# A nanobody against the helical face of a DMP19 domain protein

The surface covered by the nanobody was mostly helical and rich in acidic residues, with an aromatic patch and a pair of asparagines where a helix gave way to a loop. It belonged to the DNA mimic protein DMP19 C-terminal domain-containing protein from Arcticibacter. All structures and binding effects were computed, not measured.

Target sequence: MGSAPVFAQSIDAVISSEMSDFKNRTIHSNLTTKVIDATPDQELVQVVKDNLLSKMKKSMKNEDQVFSMLSEPRQAIYTIWQVEAEVNNGGFKQLFSSPALKFAVHAQKSFNSIRAPRFAKLLAEVVEKEENGQISDQFTSFDEAFFALYDQEDLQKLKIAYIRHNKNEFIDN

Starting nanobody: EVQLVESGGGVVQPGGSLRLSCVASRIPISKTAMAWYRQTPGNQRDWLATILTTGNTYYADSVKGRFTVSRDNAKNTVYLQMNSLRPEDTALYYCRDLNRSYWGQGTLVTVSS

Predicted complex (target, then binder):
């Protein structure tokens, strides 16, 4: 096995290489139809998220101001991203205790826009309970419902289809 | 492309235990929520358990107290420890990356005497 390390790779080495590729991915701060058309489905949502994040980072304006200047389809993707990020990190309790709370009030519209009506209904219900002060003992059951919906409404596929259908709303001038 | 590979299924008697594994490629499981689902013949897939990036865990009522989800970030692997297995637990078991909606191919668990 004089050259085995060169010709054999562990699972750890393959995973580490793929993590390096992700870290070094191209960020398209000026997103074009050509880039969207050339992007494989598996990467498309990330490409759009990276573009949206670049707008938030480059602005002297606060998040609310940048968000209000986005197209409605961009707002929908951003809103769903913030909701998913918080719920998949620490549940609805975290969402409502974080700065991302403000996106919960937009969430019903955003989920409906991508044709995710079950997620839209769930978000409307949890927001109503939170606003009425009725949620504190029910966070776990709403979290469980959220996780159960992923099998019924494939948010990744729905976001990809939405971006491709509304491509001209996701590009920069 | 992210790949999820489930393993550890098999045939077990009622009351027995199994540990399922889900090895992920191309993304660290520490940065995504991971979940287990199962599907019985002729039925929809049922959610069973979720482990969040924080390590918090959630379980469907049908498996609370019997199943435990955990992960080993160094091995990029999520586990489902299944105890006190019942014939109704017979199913094809899937893991899923919730942030990217990727599915594994599934591993079969059969509980029969």
């Amino acid at each position: 096995m004089g050259s085995a390390p060169v010709f054999a790779q562990s699972i750890d080495a393959v995973i580490s290489s793929e993590m390096s590729d992700f870290k070094n991915r191209t960020i398209h701060s000026n997103l074009t139809t050509k880039v969207i058309d050339a992007t494989p489905d598996q990467e498309l949502v990330q490409v759009v998220k990276d573009n949206l994040l670049s707008k938030m980072k480059k602005s002297m304006k606060n998040e609310d101001q940048v968000f209000s200047m986005l197209s409605e389809p961009r707002q929908a993707i951003y809103t769903i991203w913030q909701v998913e990020a918080e719920v998949n990190n620490g549940g609805f309790k975290q969402l409502f205790s974080s700065p991302a709370l403000k996106f919960a009030v937009h969430a019903q519209k955003s989920f409906n826009s991508i044709r995710a009506p079950r997620f839209a209904k769930l978000l409307a219900e949890v927001v109503e309970k939170e606003e009425n002060g009725q949620i504190s003992d029910q966070f776990t059951s709403f979290d469980e419902a959220f996780f159960a919906l992923y099998d019924q409404e494939d948010l990744q596929k729905l976001k990809i289809a939405y971006i491709r259908h509304n491509k001209n709303e996701f590009i920069d001038n | 492309e992210v790949q999820l590979v489930e393993s550890g299924g098999g045939v077990v008697q009622p009351g027995g235990s199994l540990r399922l594994s889900c090895v992920a490629s191309r993304i660290p499981i520490s940065k995504t929520a991971m979940a287990w689902y199962r599907q019985t013949p002729g039925n929809q897939r049922d959610w069973l358990a979720t482990i969040l990036t924080t390590g918090n865990t959630y379980y469907a009522d049908s498996v609370k107290g019997r199943f435990t989800v955990s992960r080993d970030n160094a091995k990029n692997t999520v586990y489902l420890q299944m105890n006190s297995l019942r014939p109704e637990d017979t199913a094809l078991y899937y893991c899923r990356d919730l942030n990217r909606s990727y599915w594994g191919q599934g591993t079969l668990v059969t509980v029969s005497s």

Numbering ran sequentially along each chain, without an antibody scheme. In the starting model, the binder's CDR2 loop covered target Asn88 and Asn89 and reached Phe147, while CDR3 met Phe147 and Tyr150. CDR1 touched target Glu18, and the framework lay along the helix carrying Glu144 and Asp151. Every swap was made in the binder, on the best design so far.

## CDR2 at the asparagine pair

The first variant changed threonine 50 to histidine and leucine 52 to isoleucine. Both old residues rested on target Phe147, and Leu52 also covered Asn88, Asn89 and Gly90. The model said that the pair greatly weakened the interface, and the starting design was kept. No reliable pose emerged. Histidine may have crowded target Phe147, although this variant could not separate the swaps.

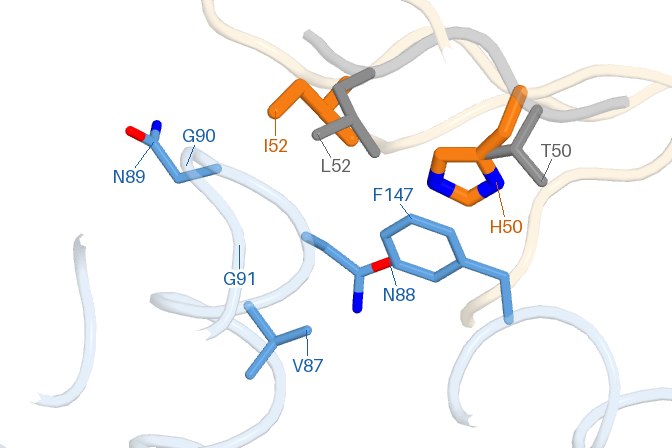
Threonine 50 to histidine and leucine 52 to isoleucine near target Asn88, Asn89 and Phe147, with old side chains gray, new ones orange and target residues blue. Each close-up shows one of several predicted models, with close polar atoms joined by dashes; the text counts only contacts that most of the models share.

Leucine 52 to isoleucine was next paired with threonine 53 to isoleucine. Thr53 had hydrogen-bonded to target Asn89. This binder was predicted to bind about as strongly as the start and was not adopted. Ile52 kept the leucine's partners, while Ile53 lay against target Asn88 and Asn89 and made a backbone-to-backbone hydrogen bond with Asn88. Binder Thr54 gained a similar bond with Asn89. The tolerance of Ile52 here pointed toward His50 as the earlier problem.

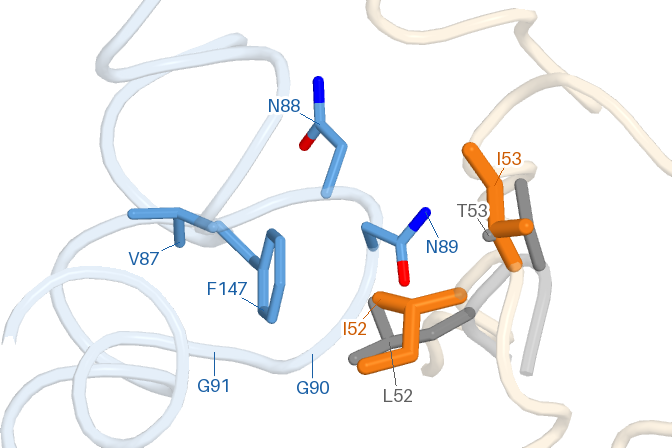
Leucine 52 to isoleucine and threonine 53 to isoleucine beside target Asn88, Asn89 and Gly90.

## The aromatic patch and its rim

Another variant changed leucine 98 to phenylalanine and serine 101 to threonine. Leu98 had nestled against target Phe147 and Tyr150, and Ser101 against Gln156. Under these swaps, predicted binding was far worse. The binder could not be placed with confidence. Both replacements added bulk, which might have been hard to fit between CDR3 and the target.

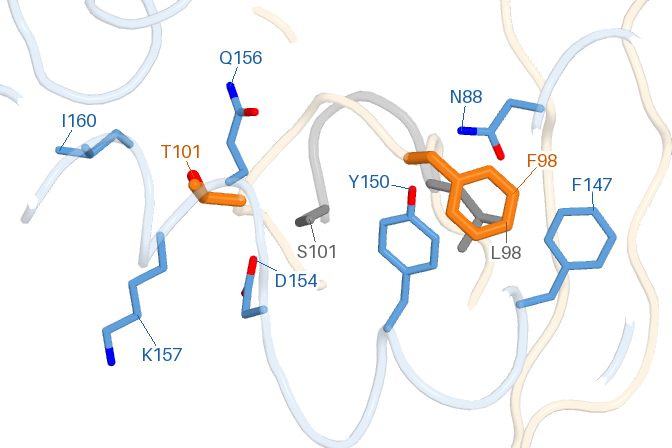
Leucine 98 to phenylalanine and serine 101 to threonine near target Phe147, Tyr150 and Gln156.

Tyrosine 58 to isoleucine came with leucine 98 to isoleucine. Tyr58 had spread across target Thr140, Asp143, Glu144 and Phe147, hydrogen-bonding to Asp143, while Leu98 sat on the aromatic patch. By prediction, the pair probably impaired binding severely. No dependable contacts could be read. Isoleucine branches close to the backbone and may have reproduced neither the flat ring nor the leucine's shape.

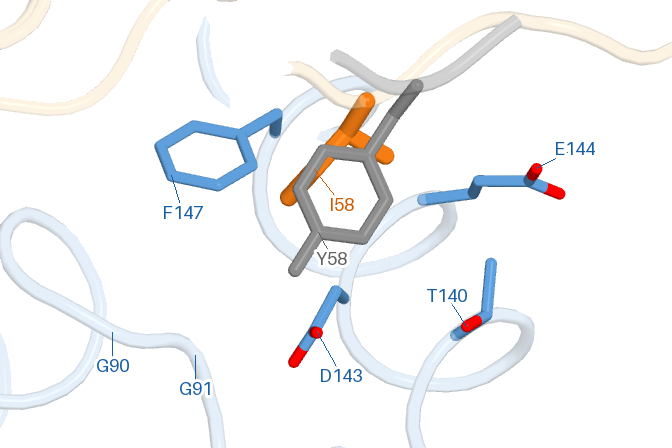
Tyrosine 58 to isoleucine facing target Thr140, Asp143, Glu144 and Phe147.

The next variant combined arginine 26 to asparagine, alanine 33 to tyrosine and leucine 98 to isoleucine. Arg26 had formed a salt bridge with target Glu18, Ala33 had touched Asn88, and Leu98 had met Phe147 and Tyr150. The combination seemed to leave computed affinity far lower. Its pose was uncertain, so the lost charge, crowding at position 33 and altered branching at position 98 all remained possible causes.

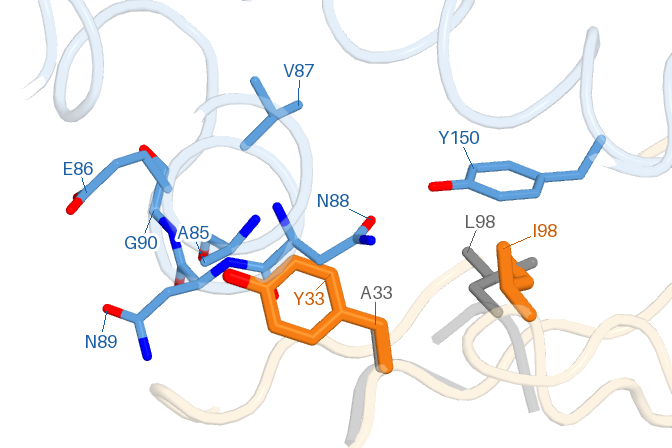
Alanine 33 to tyrosine and leucine 98 to isoleucine, overlaid on the earlier design's pose, near target Asn88, Asn89 and Tyr150.

Serine 101 to glycine removed the side chain that had leaned on target Gln156. Judged against the starting design, it conferred improved predicted binding, and this became the best design so far. Gly101 only grazed target Asp154 and Gln156. Elsewhere, binder Asn99 settled against target Asn88, and binder Asp61 no longer sat close to the like-charged target Glu144. Glycine's backbone freedom may have let the nanobody seat itself more comfortably.

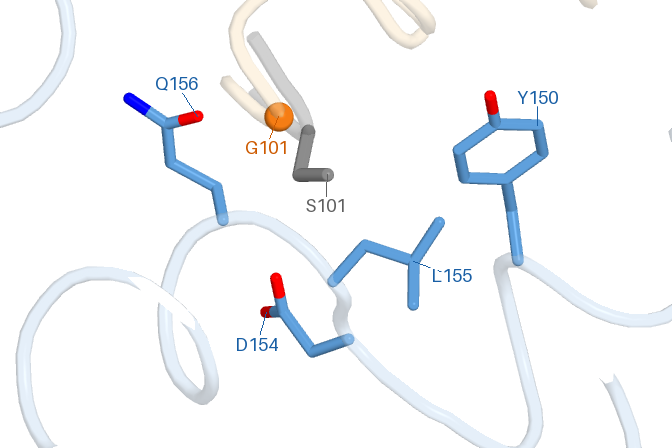
Serine 101 to glycine beside target Tyr150, Asp154 and Gln156.

## The CDR2 tip and its flanks

With Gly101 in place, a variant changed leucine 52 to alanine, threonine 53 to isoleucine and threonine 54 to asparagine. Leu52 had spanned target Asn88, Asn89, Gly90 and Phe147, and both threonines had hydrogen-bonded to Asn89. The model indicated a stronger interface, and all three swaps were carried forward.

The pose shifted, leaving Ala52 with little contact. Ile53 covered target Asn88 and Asn89 and bonded backbone to backbone with Asn88, while Asn54 engaged the backbone of Asn89 through both its main chain and its side chain. Binder Tyr58, Asn99 and Tyr102 lost contacts with target Thr140, Asn88 and Gln42, respectively. A smaller residue 52 perhaps helped the loop align with the target backbone, though no swap was isolated.

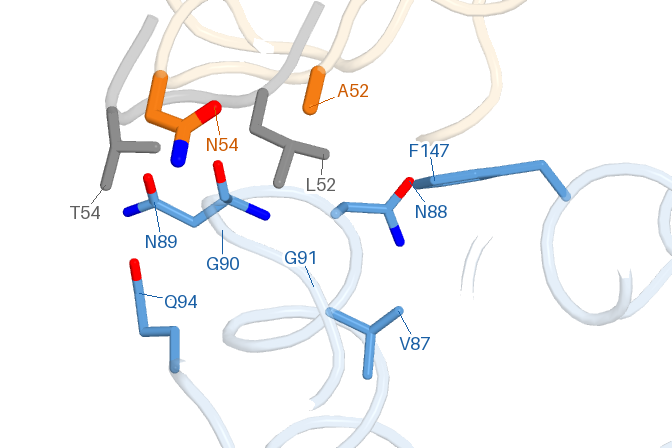
Leucine 52 to alanine and threonine 54 to asparagine near target Asn88, Asn89, Gly90 and Phe147.

Isoleucine 53 to tyrosine then replaced the side chain lying over target Asn88 and Asn89. With this swap, modelled binding was far worse. Tyr53 kept the backbone bond to Asn88 and still touched Asn89, but its packing against Asn88 was gone. Binder Tyr102 gained contact with target Gln42. The ring may have fitted the asparagine pair poorly, but these modest changes did not fully explain so large a drop.

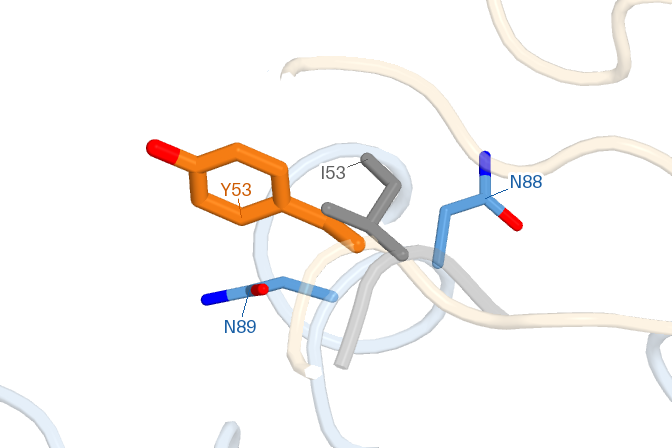
Isoleucine 53 to tyrosine at target Asn88 and Asn89.

Arginine 26 to tyrosine was combined with asparagine 54 to glycine and tyrosine 58 to glycine. Arg26 had paired with target Glu18, Asn54 had held Asn89, and Tyr58 had covered Asp143, Glu144 and Phe147. Together the swaps were expected to impair binding heavily. The model found no convincing placement, plausibly because several separate supports had been removed at once.

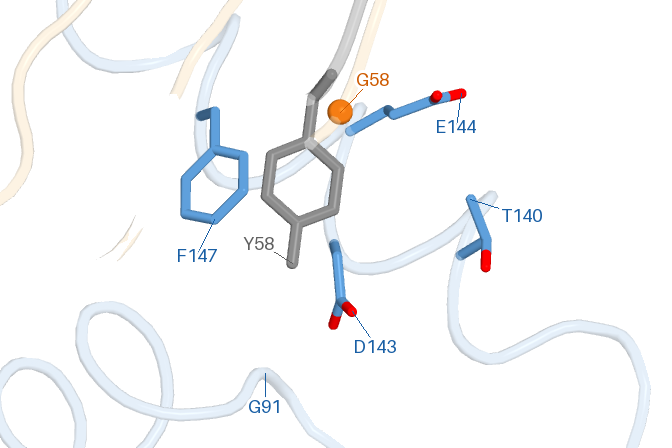
Tyrosine 58 to glycine opposite target Asp143, Glu144 and Phe147.

## Around target Phe147 and Asn88

A further variant changed threonine 50 to alanine and leucine 98 to glutamate. Both old residues had pressed on target Phe147, and Leu98 also on Tyr150. The pair appeared to leave predicted affinity much lower, with no trustworthy pose. Burying a carboxylate against aromatic faces is generally costly, especially on an acidic target, and alanine may also have left a gap.

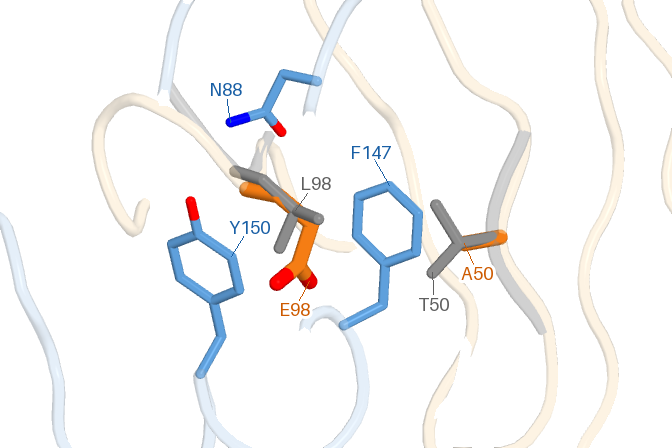
Threonine 50 to alanine and leucine 98 to glutamate, overlaid on the earlier design's pose, near target Asn88, Phe147 and Tyr150.

Threonine 50 to aspartate was tried with asparagine 99 to proline. Thr50 had touched target Phe147, whereas Asn99 had only brushed target Lys49 and Gln156. Compared with the best design so far, the pair conferred greatly diminished binding in the model. The complex was too uncertain to inspect. Either a charge beside the phenyl ring or a proline restricting CDR3 could have been responsible.

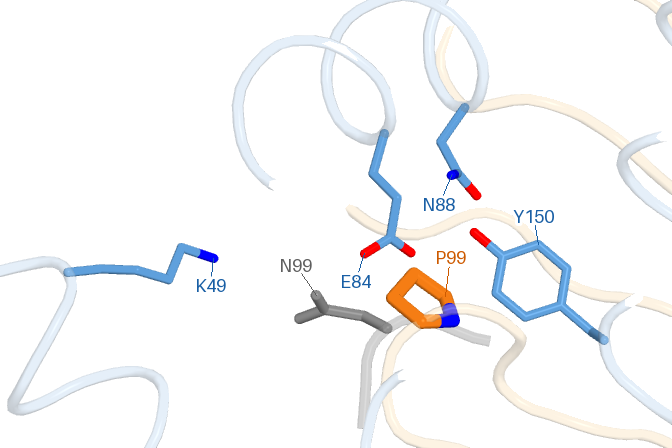
Asparagine 99 to proline among target Lys49, Glu84, Asn88 and Tyr150.

Alanine 33 to asparagine altered only the methyl group that rested on target Asn88. According to the model, this weakened the interface sharply. No pose was secure enough to show why. Together with the earlier variant carrying Tyr33, it suggested that there was little room at this position.

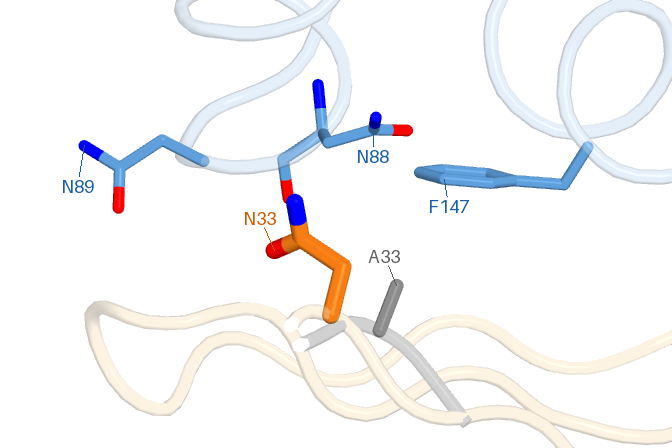
Alanine 33 to asparagine near target Asn88, Asn89 and Phe147.

## Polar contacts of CDR2 and CDR3

Tyrosine 58 to phenylalanine removed the hydroxyl from a residue that had hydrogen-bonded to target Asp143 and lain against Glu144 and Phe147. This binder was predicted to bind more weakly than the best design so far. Phe58 still touched Asp143 and Phe147, but lost the hydrogen bond and the Glu144 contact. Binder Ile53 also let go of target Asn88, and the bonding between Asn54 and target Asn89 rearranged. The cost may have reflected the seating of CDR2 as a whole more than any single bond.

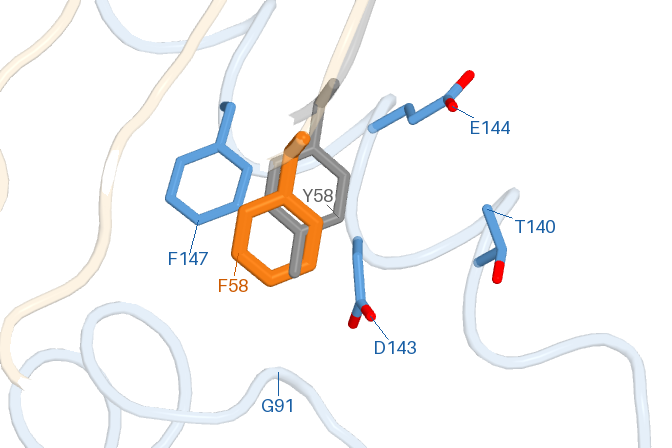
Tyrosine 58 to phenylalanine against target Asp143, Glu144 and Phe147.

Asparagine 54 to serine came with arginine 96 to lysine. Asn54 had bonded to the backbone of target Asn89, while Arg96 had bonded to the backbone of Tyr150 and formed a salt bridge with Asp154. Under this pair, computed binding was worse. Ser54 still hydrogen-bonded to Asn89, though no longer backbone to backbone, and Lys96 merely rested on Tyr150. Binder Ile53 lost its packing on target Asn88, and Tyr58 its bond to Asp143 and contact with Glu144. A loosened CDR2 was one possible cause, but the swaps could not be told apart.

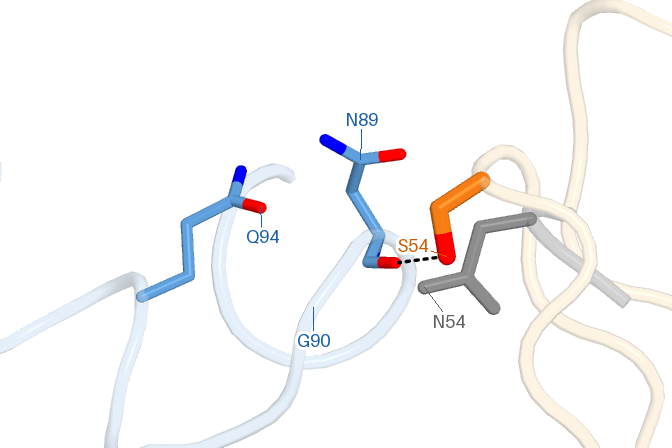
Asparagine 54 to serine beside target Asn89, Gly90 and Gln94.

Another variant changed asparagine 54 to aspartate, tyrosine 59 to aspartate and tyrosine 102 to asparagine. Asn54 had gripped target Asn89, while Tyr59 and Tyr102 had scarcely reached Glu144 and Gln42, respectively. The prediction was that these swaps probably harmed binding greatly. No reliable complex formed in the model. Added negative charge may have been repelled by the acidic surface, or the tyrosines may have supported the binder's own structure.

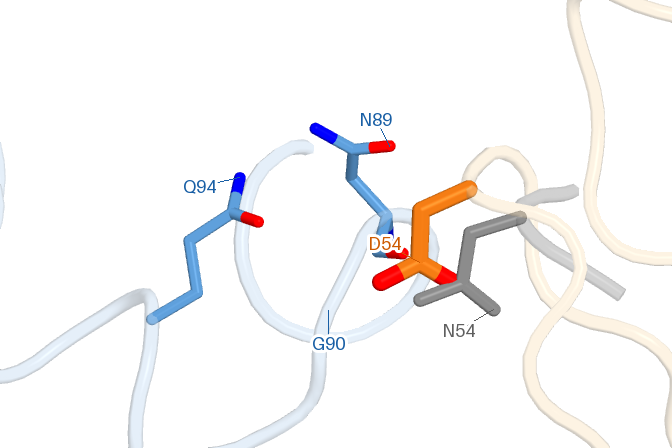
Asparagine 54 to aspartate beside target Asn89, Gly90 and Gln94.

Asparagine 56 to glycine was paired with arginine 96 to glycine. Asn56 had made no lasting target contact, whereas Arg96 had engaged target Asp154 and the backbone of Tyr150. The pair seemed to leave predicted affinity far higher, and both swaps were kept.

Neither glycine touched the target consistently. Binder Tyr94 gained a hydrogen bond to target Asp151, and binder Asn99 both touched and hydrogen-bonded to target Asn88, although Tyr58 lost its bond to Asp143. Removing the long arginine may have let neighbouring residues approach, outweighing the salt bridge, or Gly56 may have eased the CDR2 turn. Neither swap was tested alone.

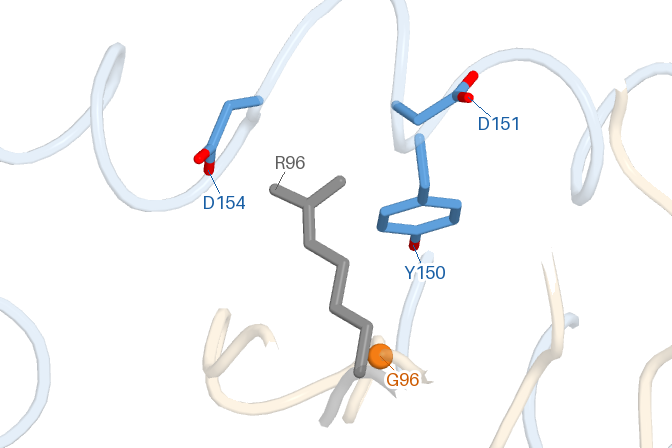
Arginine 96 to glycine near target Tyr150, Asp151 and Asp154.

## The whole interface

That variant was the best overall and was predicted to bind far better than the start. It carried Ala52, Ile53, Asn54, Gly56, Gly96 and Gly101.

Final nanobody: EVQLVESGGGVVQPGGSLRLSCVASRIPISKTAMAWYRQTPGNQRDWLATIAINGGTYYADSVKGRFTVSRDNAKNTVYLQMNSLRPEDTALYYCGDLNRGYWGQGTLVTVSS

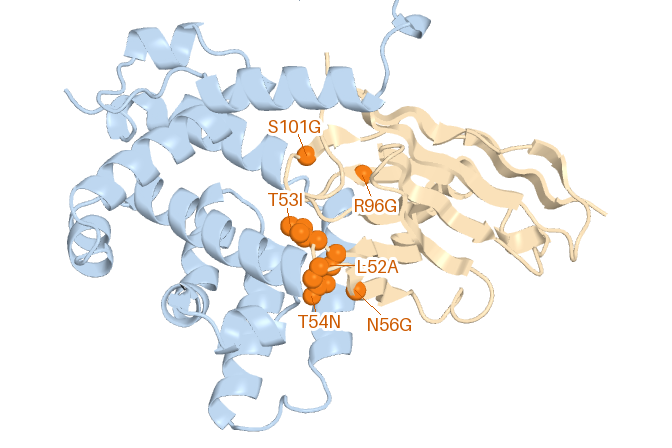
The final complex, with the target pale blue, the binder pale orange and side chains that differ from the start as orange spheres.

The predictions favored a binder that covered target Phe147 and Tyr150 with uncharged, closely fitting side chains: compact Thr50, aliphatic Leu98, and aromatic Tyr37, Trp47, Tyr58 and Trp103. Tyrosine was preferred to phenylalanine at 58, even though its hydrogen bond was absent from the final model. At target Asn88 and Asn89, they favored a small Ala33, a CDR2 tip of Ala52, Ile53 and Asn54 that paired with the target backbone, and the amide of Asn99. Positively charged Arg26 and Lys64 retained salt bridges to target Glu18 and Glu144.

They also favored glycine at 101, and at 56 and 96 together, suggesting that room to settle could be worth more than an existing contact. They disfavored larger residues at 33 and tyrosine at 53. Every variant that altered Thr50 or Leu98, removed the ring at 58 or added acidic residues was also predicted to bind far worse, though each of those changes came with other swaps.